Designing a nanobody against a Leptonema lipoprotein

The target is a putative lipoprotein from Leptonema, or possibly one domain of it: MARILVLAILTLLFTACHDPVEQKCLKICDKVVQCAASDQGAELQTRVRISCMDGCTIHQADILECYNENMECETLGKCMFNAIMSQY

The starting binder is a nanobody (VHH) of 126 residues: QVQLVESGGGLVQAGGSLRLSCAASGRTAFINQIGWFRQAPGKEREIVGAIIIRSGSTYYADSVRGRVTISRDYAQNTVYLQMNSLKPEDTAVYYCAALVFFLIPFSLREDEYYYWGQGTQVTVSS

Folding the sequences together gives this model.
Amino acid sequence: MARILVLAILTLLFTACHDPVEQKCLKICDKVVQCAASDQGAELQTRVRISCMDGCTIHQADILECYNENMECETLGKCMFNAIMSQY
Amino acid sequence: QVQLVESGGGLVQAGGSLRLSCAASGRTAFINQIGWFRQAPGKEREIVGAIIIRSGSTYYADSVRGRVTISRDYAQNTVYLQMNSLKPEDTAVYYCAALVFFLIPFSLREDEYYYWGQGTQVTVSS
């Protein structure tokens, strides 16, 4: 019982640490929050992060066609909108 | 980080027209939509209409449908509210507000808008 539980916990932790789509989106969305909402309280920053993570995990391939780590906020905004919101 | 400034308010006769402007500055790339709201004396603030900035898609409240047009000049970071056939009941302070990076287009709830202008007075005389 204890070994099975420990293996299950380790497997869950290992899986979370090795989700490369989530890890890339966490970095991208940290920058999005900084650009879009850094002057706002935690409520808006959390909502922006959640919305960004939703869009990023679905549309990561499209985001990566325009994204780079050194983007200014203006170009990041265009990149994220075009990749996530193009159907609107 | 985002500033909104309304302009174009004033006194106009009933049946007349007026164009309001909402100039956005700062980190505007993450503004998804601009909403126009109004508050008449003694009344709750209400939505007039909204525009998704990048697509130009618009929504209008039933009370103004057919009499107002929302448009944008994307290059100038400016949104316009053209009001025609003005009535005395259109007298209000008009506000523009920004909805930032949400995947919920055309939200009509004012608590979804986190940046607000200071407002511009529109007075329609009979």

The target site is mostly helical. It offers nonpolar side chains such as Val32, Leu44, Val48, Met80, Phe81 and Met85, a charged Arg47, a polar loop from Ser38 to Gln40, and Tyr88 at the chain's end. The nanobody meets it with all three binding loops (CDR1, CDR2 and CDR3) and its first residue. Numbering runs sequentially along each chain, without an antibody scheme.

All complexes here are models, and the outcomes are predicted from them rather than measured. Replacements are always in the binder, and each design is compared with the parent sequence, meaning the best so far.

What happens with R54A and L103G? In CDR2, Arg54 rests against target Lys78 and Phe81, while Leu103 in CDR3 contacts target Met85. The design ranks lower and is dropped. Ala54 keeps only the contact with target Phe81, and Gly103 merely grazes the surface. Removing two long side chains probably costs packing, though their shares cannot be separated.

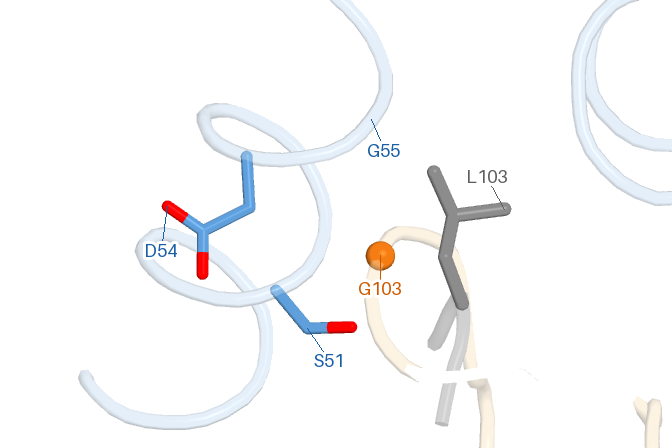
L103G near target Ser51, Asp54 and Gly55, with the old binder laid onto the new pose and the old side chain gray, the new residue orange and target residues blue. Here and below, any dashes link polar atoms that lie close in one sampled model; some don't hold up in repeat predictions, and the text doesn't count them.

How do I52R and F102I fare? Ile52 in CDR2 has no lasting target contact, and Phe102 in CDR3 only brushes target Val48, Ser51 and Met85. Predicted affinity is much higher, and this design becomes the parent sequence. Arg52 reaches target Tyr88, while Ile102 settles against target Leu44 and Arg47. Binder Asn32 and Val100 also gain packing. Arginine's reach and isoleucine's compact nonpolar shape may both help two underused positions engage.

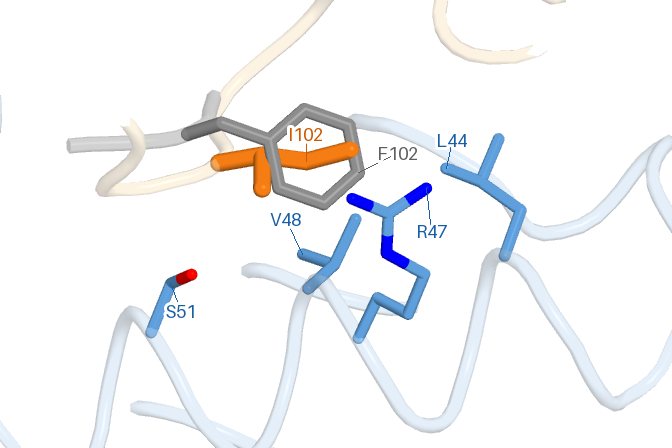
F102I beside target Leu44, Arg47, Val48 and Ser51.

What follows from R54G, P105D and S107N? Arg54 lies on target Phe81, while Pro105 and Ser107 in CDR3 make no consistent contact. The design ranks about level with the parent sequence, which is kept. Gly54 and Asn107 only skim the target, and Asp105 stays clear. Binder Ile53 takes up packing on target Phe81, but CDR1 loses its contacts with target Cys73 and Glu74, so gains and losses may cancel.

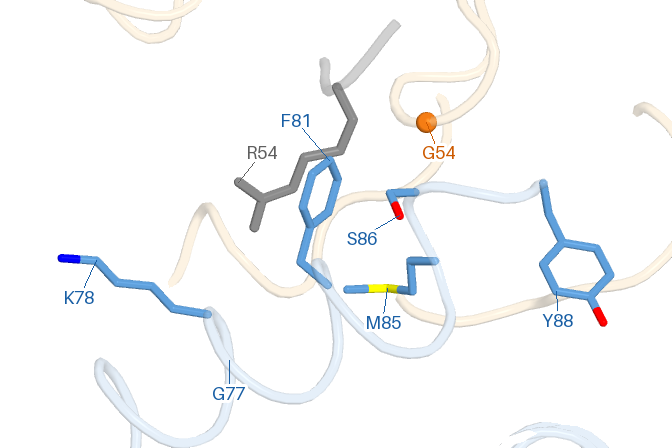
R54G with target Lys78, Phe81, Met85 and Tyr88.

What do F30R and L103Y do? Phe30 in CDR1 sits among target Cys35, Ala36, Cys73, Leu76 and Gly77. Leu103 now packs against target Ser51, Met85 and Tyr88, and its backbone hydrogen-bonds to that serine. The design ranks far worse and is discarded. Its modeled placement is too uncertain to read contacts from. A charge in a nonpolar patch and a bulky ring in place of leucine are both plausible causes.

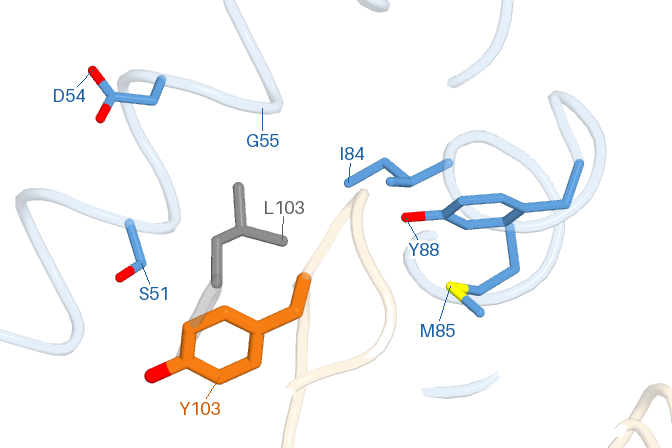
L103Y near target Ser51, Ile84, Met85 and Tyr88.

How does the binder respond to F101I and I104V, both in CDR3? Phe101 nestles among target Val32, Cys52, Met80, Phe81, Ile84 and Met85, whereas Ile104 hardly meets the target. This pair is predicted to bind more weakly and is not kept. Ile101 lies against target Leu44 and Arg47 instead, which binder Ile102 no longer packs against, and Val104 remains marginal. The loop appears to shift, leaving the phenylalanine's hydrophobic pocket unfilled.

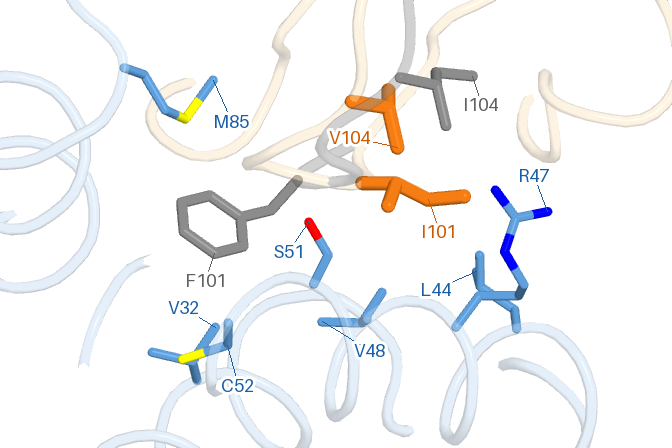
F101I and I104V with target Val32, Leu44, Arg47, Cys52 and Met85.

What about R54V, F101M and L103N? Arg54 touches target Phe81, Phe101 fills the pocket, and Leu103 covers target Ser51, Met85 and Tyr88. Predicted affinity is much lower, so the parent sequence stands. Val54 still meets target Phe81, but Met101 moves to target Arg47 and Val48. Asn103 keeps its backbone hydrogen bond while shifting to target Gly55 and Ile84. CDR3 probably gives up too much nonpolar packing.

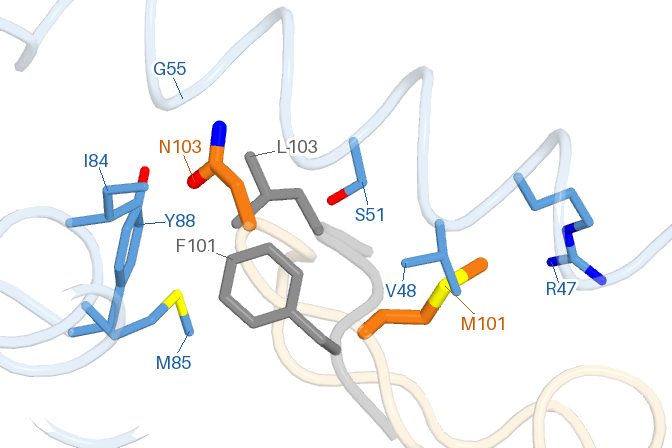
F101M and L103N with target Arg47, Val48, Ser51, Ile84 and Met85.

Where do N32S, F101G and Y114N lead? Asn32 in CDR1 contacts target Phe81, and Phe101 occupies the pocket. Tyr114 in CDR3 packs on target Leu44 and hydrogen-bonds to target Gln40 and Arg47. The combination is computed to be unfavorable and is set aside. Binder Ser32 loses steady contact, Gly101 scarcely touches, and Asn114 retains only target Leu44. Ile102 moves onto target Met80 and Phe81, perhaps making up in part for the missing rings.

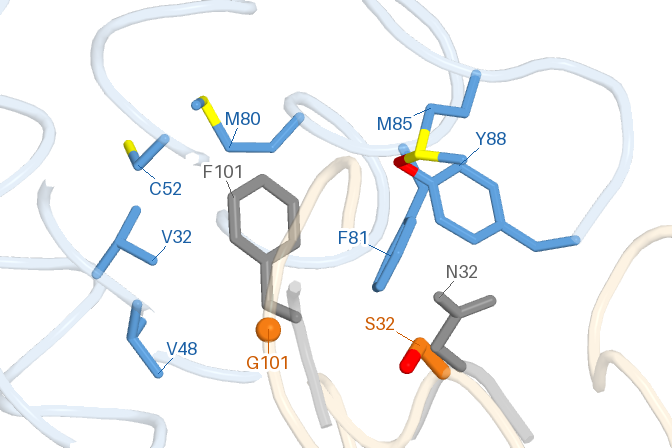
F101G and N32S near target Val32, Cys52, Met80 and Phe81.

What is the effect of F30H and R52K? Phe30 covers the patch around target Cys35 and Leu76, and Arg52 leans on target Tyr88. The design ranks much lower and is dropped. No reliable pose emerges. Histidine keeps a ring but is smaller and more polar, which may suit this patch poorly; lysine keeps the charge but lacks arginine's flat end group. Either could matter.

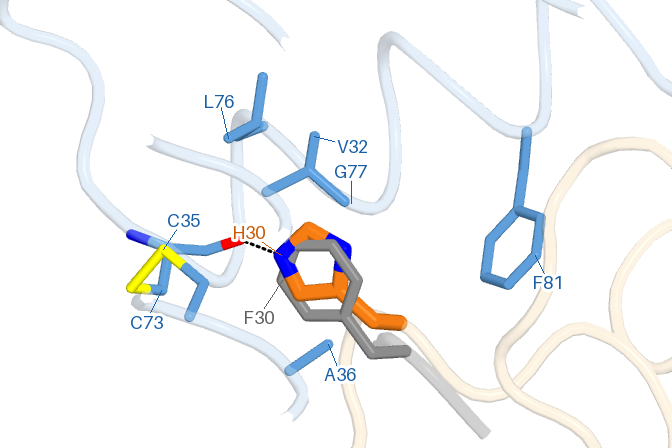
F30H among target Val32, Cys35, Ala36, Cys73 and Leu76.

What comes of A29R and Y115F? Ala29 in CDR1 touches target Glu74 and Gly77, with a backbone hydrogen bond to the glutamate. Tyr115 in CDR3 packs on target Asp39 and Gln40 and hydrogen-bonds to Asp39 and the backbone of target Ala36. The pair is predicted to bind far more weakly and is discarded. The model cannot place it with confidence. Phenylalanine lacks tyrosine's hydrogen-bonding hydroxyl, and arginine may crowd CDR1, but both explanations are inferences.

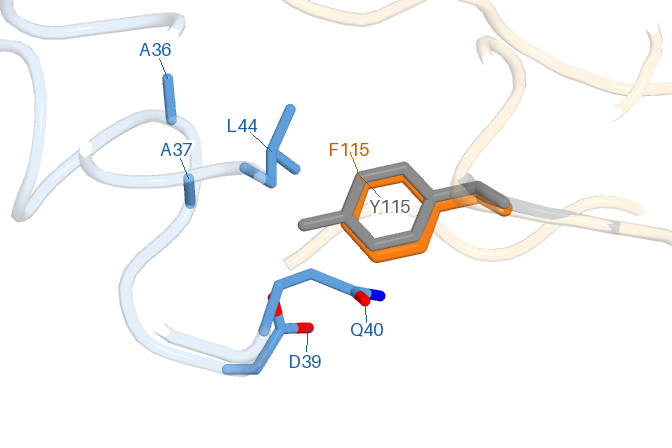
Y115F near target Ala36, Asp39 and Gln40, with the variant laid onto the earlier design's pose.

How do N32S, R54G and S107N perform together? Binder Asn32 and Arg54 both touch target Phe81, while Ser107 has no steady partner. The design ranks higher and becomes the parent sequence. The new residues make only glancing contacts, but their neighbors gain: binder Ile53 packs on target Phe81, binder Ser55 hydrogen-bonds to the backbone of target Tyr88, and Ala29 trades target Glu74 for Lys78. Smaller residues may let CDR2 settle closer. R54G and S107N brought no gain alongside P105D, so the combination seems to matter.

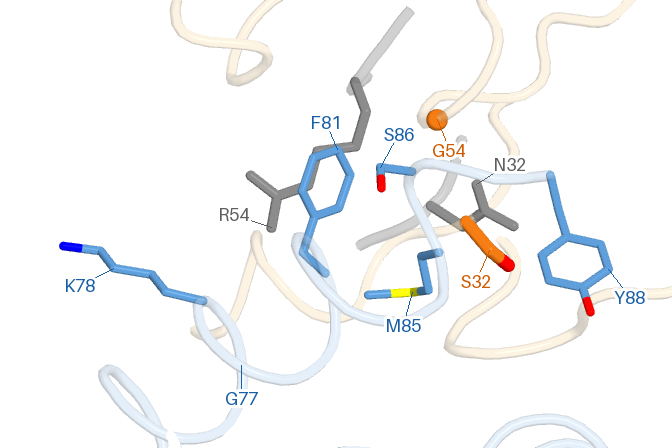
R54G and N32S near target Lys78, Phe81, Met85 and Tyr88.

What changes with I53L, G54Q and V100I? Ile53 rests on target Phe81, Gly54 skims the same area, and Val100 in CDR3 contacts target Ala36. Predicted affinity is lower, and the parent sequence is retained. Leu53 loses steady contact, Gln54 takes over at target Phe81, and Ile100 still meets target Ala36. Phe101 also loses target Met85. The rearranged CDR2 may fit less well, though the extra bulk at position 100 could contribute.

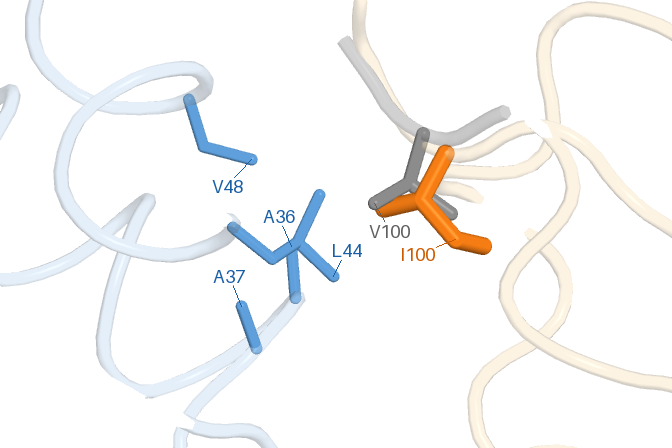
V100I with target Ala36, Ala37, Leu44 and Val48.

How are L103H and Y114K received? Leu103 packs against target Ser51, Ile84, Met85 and Tyr88, and Tyr114 against target Gln40 and Leu44. This design ranks worse and is not carried forward. His103 adds hydrogen bonds to target Ser51 but loses target Met85. Lys114 keeps the packing partners without the backbone hydrogen bond to target Gln40. New hydrogen bonds may not repay the cost of putting polar groups against a largely nonpolar surface.

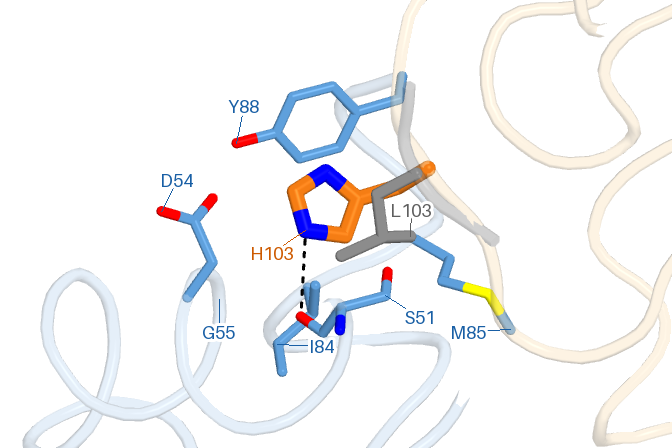
L103H beside target Ser51, Ile84, Met85 and Tyr88.

What results from E112Y and Y115A? Glu112 in CDR3 forms a salt bridge with target Arg47, and Tyr115 engages target Ala36, Asp39 and Gln40. The replacements are computed to be strongly unfavorable and are dropped. Tyr112 packs on target Arg47 but cannot balance its charge, and binder Arg109 now lies near that like charge. Ala115 has no lasting contact. Losing two polar anchors together is the likely cause.

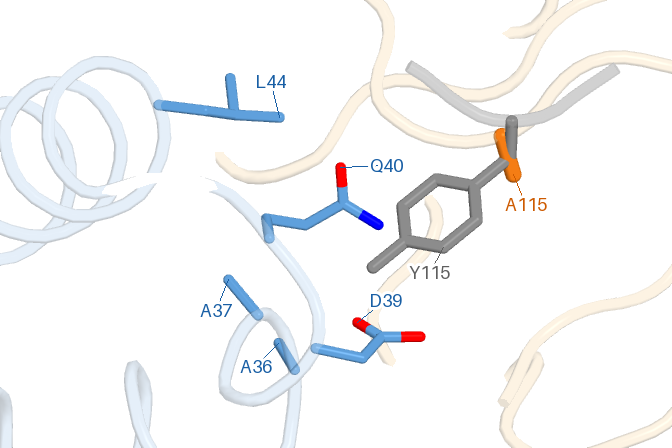
Y115A near target Ala36, Asp39 and Gln40.

What do I104R and D111S bring to CDR3? Ile104 only grazes target Arg47, and Asp111 has no consistent target contact. The design is predicted to bind more tightly and becomes the parent sequence. Arg104 lightly touches target Tyr88, and Ser111 remains out of contact. The contacts do not explain the gain.

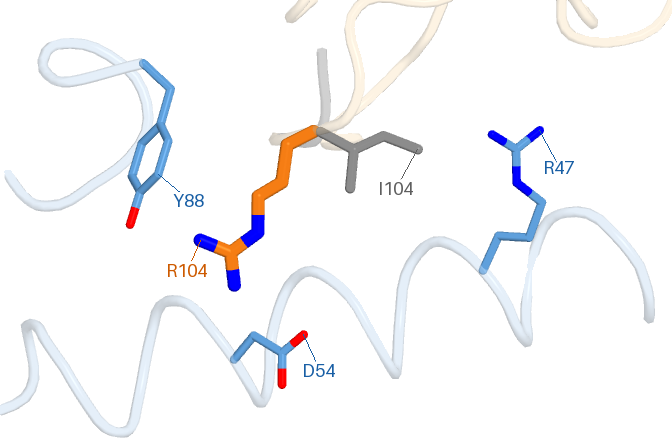
I104R with target Arg47, Asp54 and Tyr88.

What happens on making S55I and Y115R? Binder Ser55 in CDR2 hydrogen-bonds to the backbone of target Tyr88, and Tyr115 holds the loop around target Asp39. The design ranks far lower and is discarded. Ile55 exchanges the hydrogen bond for packing on target Gln87 and Tyr88. Arg115 forms a salt bridge with target Asp39 but loses tyrosine's other contacts, and binder Gln1 and Tyr114 each lose a backbone hydrogen bond to that loop. One charge pair apparently cannot replace these combined interactions.

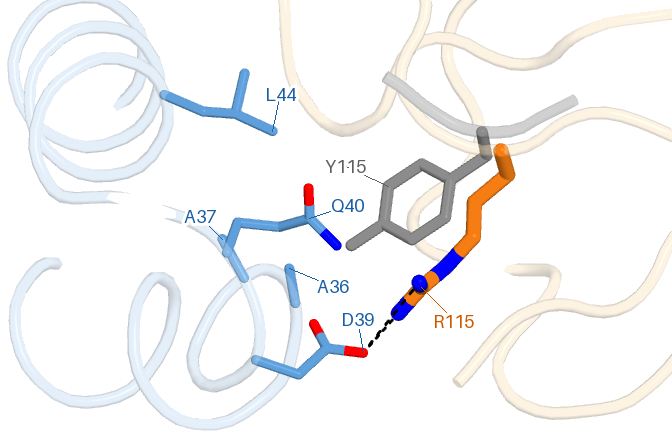
Y115R near target Ala36, Asp39 and Gln40.

How does the pairing of F30M and F101S turn out? Phe30 contacts target Val32, Cys35, Ala36, Leu76 and Gly77. Phe101 touches target Val32, Val48, Cys52, Met80, Ile84 and Met85, with a backbone hydrogen bond to target Ser51. Predicted affinity is far lower, so the parent sequence stays. The pose is too uncertain to interpret. Flexible methionine and small, polar serine probably cannot reproduce the packing of two rigid rings.

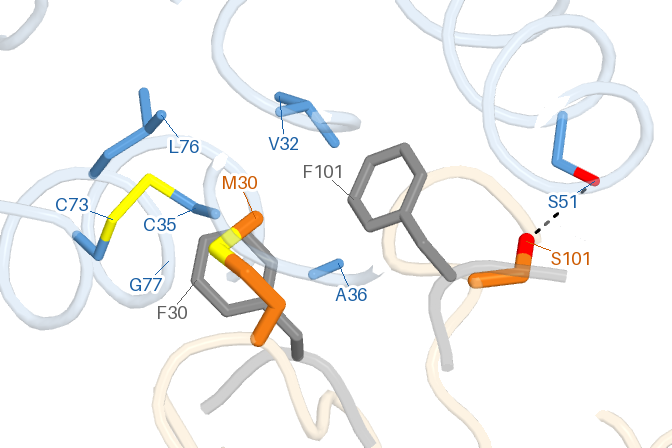
F30M and F101S with target Val32, Cys35, Ser51 and Leu76.

What about G54L and N107S? Gly54 lightly touches target Phe81, Met85 and Ser86, and Asn107 brushes target Arg47. The design ranks much worse and is not kept. Leu54 packs on target Phe81 and Met85, but binder Arg52, Ile53 and Phe101 lose their contacts with target Tyr88, Phe81 and Met85, respectively. Ser107 behaves much like the asparagine. Leucine may gain its contacts at the expense of other residues, although its effect is not isolated.

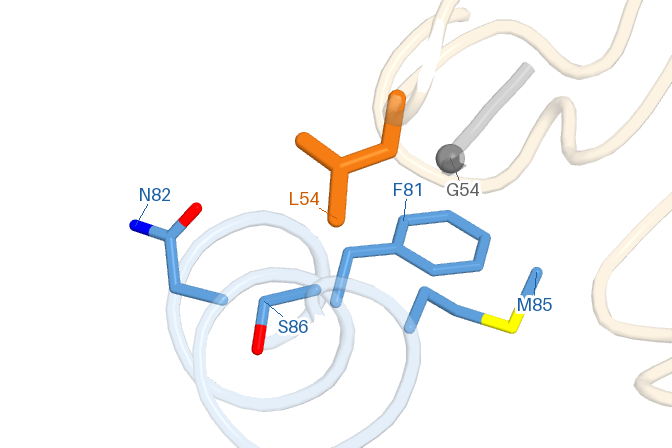
G54L beside target Phe81, Asn82, Met85 and Ser86.

What is the outcome of F30I and F101L? Phe30 covers the patch at target Cys35 and Leu76, and Phe101 fills the pocket by target Cys52 and Met80. The design is predicted to bind much more weakly and is dropped. It yields no trustworthy pose. Both new side chains are hydrophobic, which suggests that the size or flat shape of at least one ring matters too.

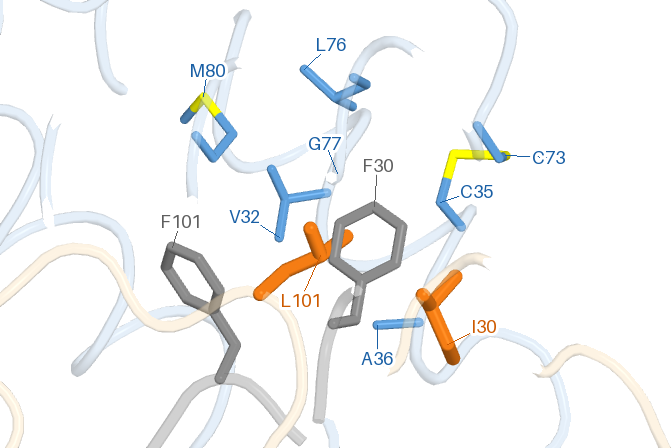
F101L and F30I among target Val32, Cys35, Leu76 and Met80.

The best design overall carries N32S, I52R, R54G, F102I, I104R, S107N and D111S. It ranks far higher than the starting nanobody, and its interface is modeled with confidence.

Its sequence is: QVQLVESGGGLVQAGGSLRLSCAASGRTAFISQIGWFRQAPGKEREIVGAIRIGSGSTYYADSVRGRVTISRDYAQNTVYLQMNSLKPEDTAVYYCAALVFILRPFNLRESEYYYWGQGTQVTVSS

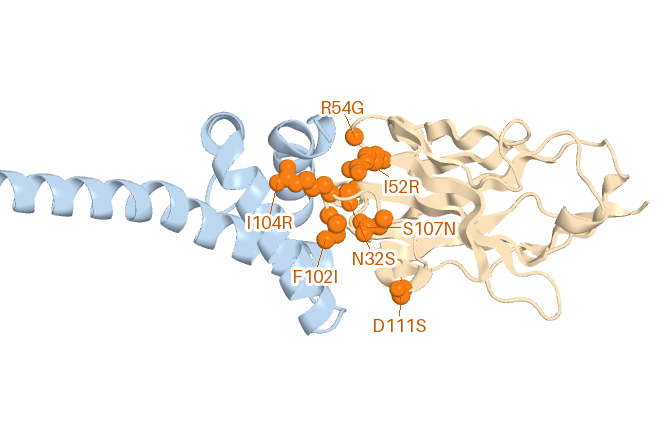
The whole final complex, with the target pale blue, the binder pale orange and side chains that differ from the start as orange spheres.

Since replacements always came in groups, lessons about single positions remain inferences. The predictions favor a nonpolar core, with binder Phe30 on the patch at target Cys35 and Leu76, Phe101 in the pocket by target Met80, and Leu103 against target Ile84 and Met85. Every design that replaces one of these three ranks lower. Binder Ile102 adds compact packing on target Arg47 and Val48.

Around that core, the predictions favor binder Tyr115, with both ring and hydroxyl, at target Asp39; Tyr114 along target Gln40 and Leu44; and an acidic Glu112 opposite target Arg47. In CDR2, they favor Arg52 and Ser55 at target Tyr88 and Ile53 on target Phe81, with glycine at position 54 apparently leaving them room. They argue against shrinking the core side chains or making them polar, adding bulk back at position 54, and gaining one new contact at the cost of several existing ones.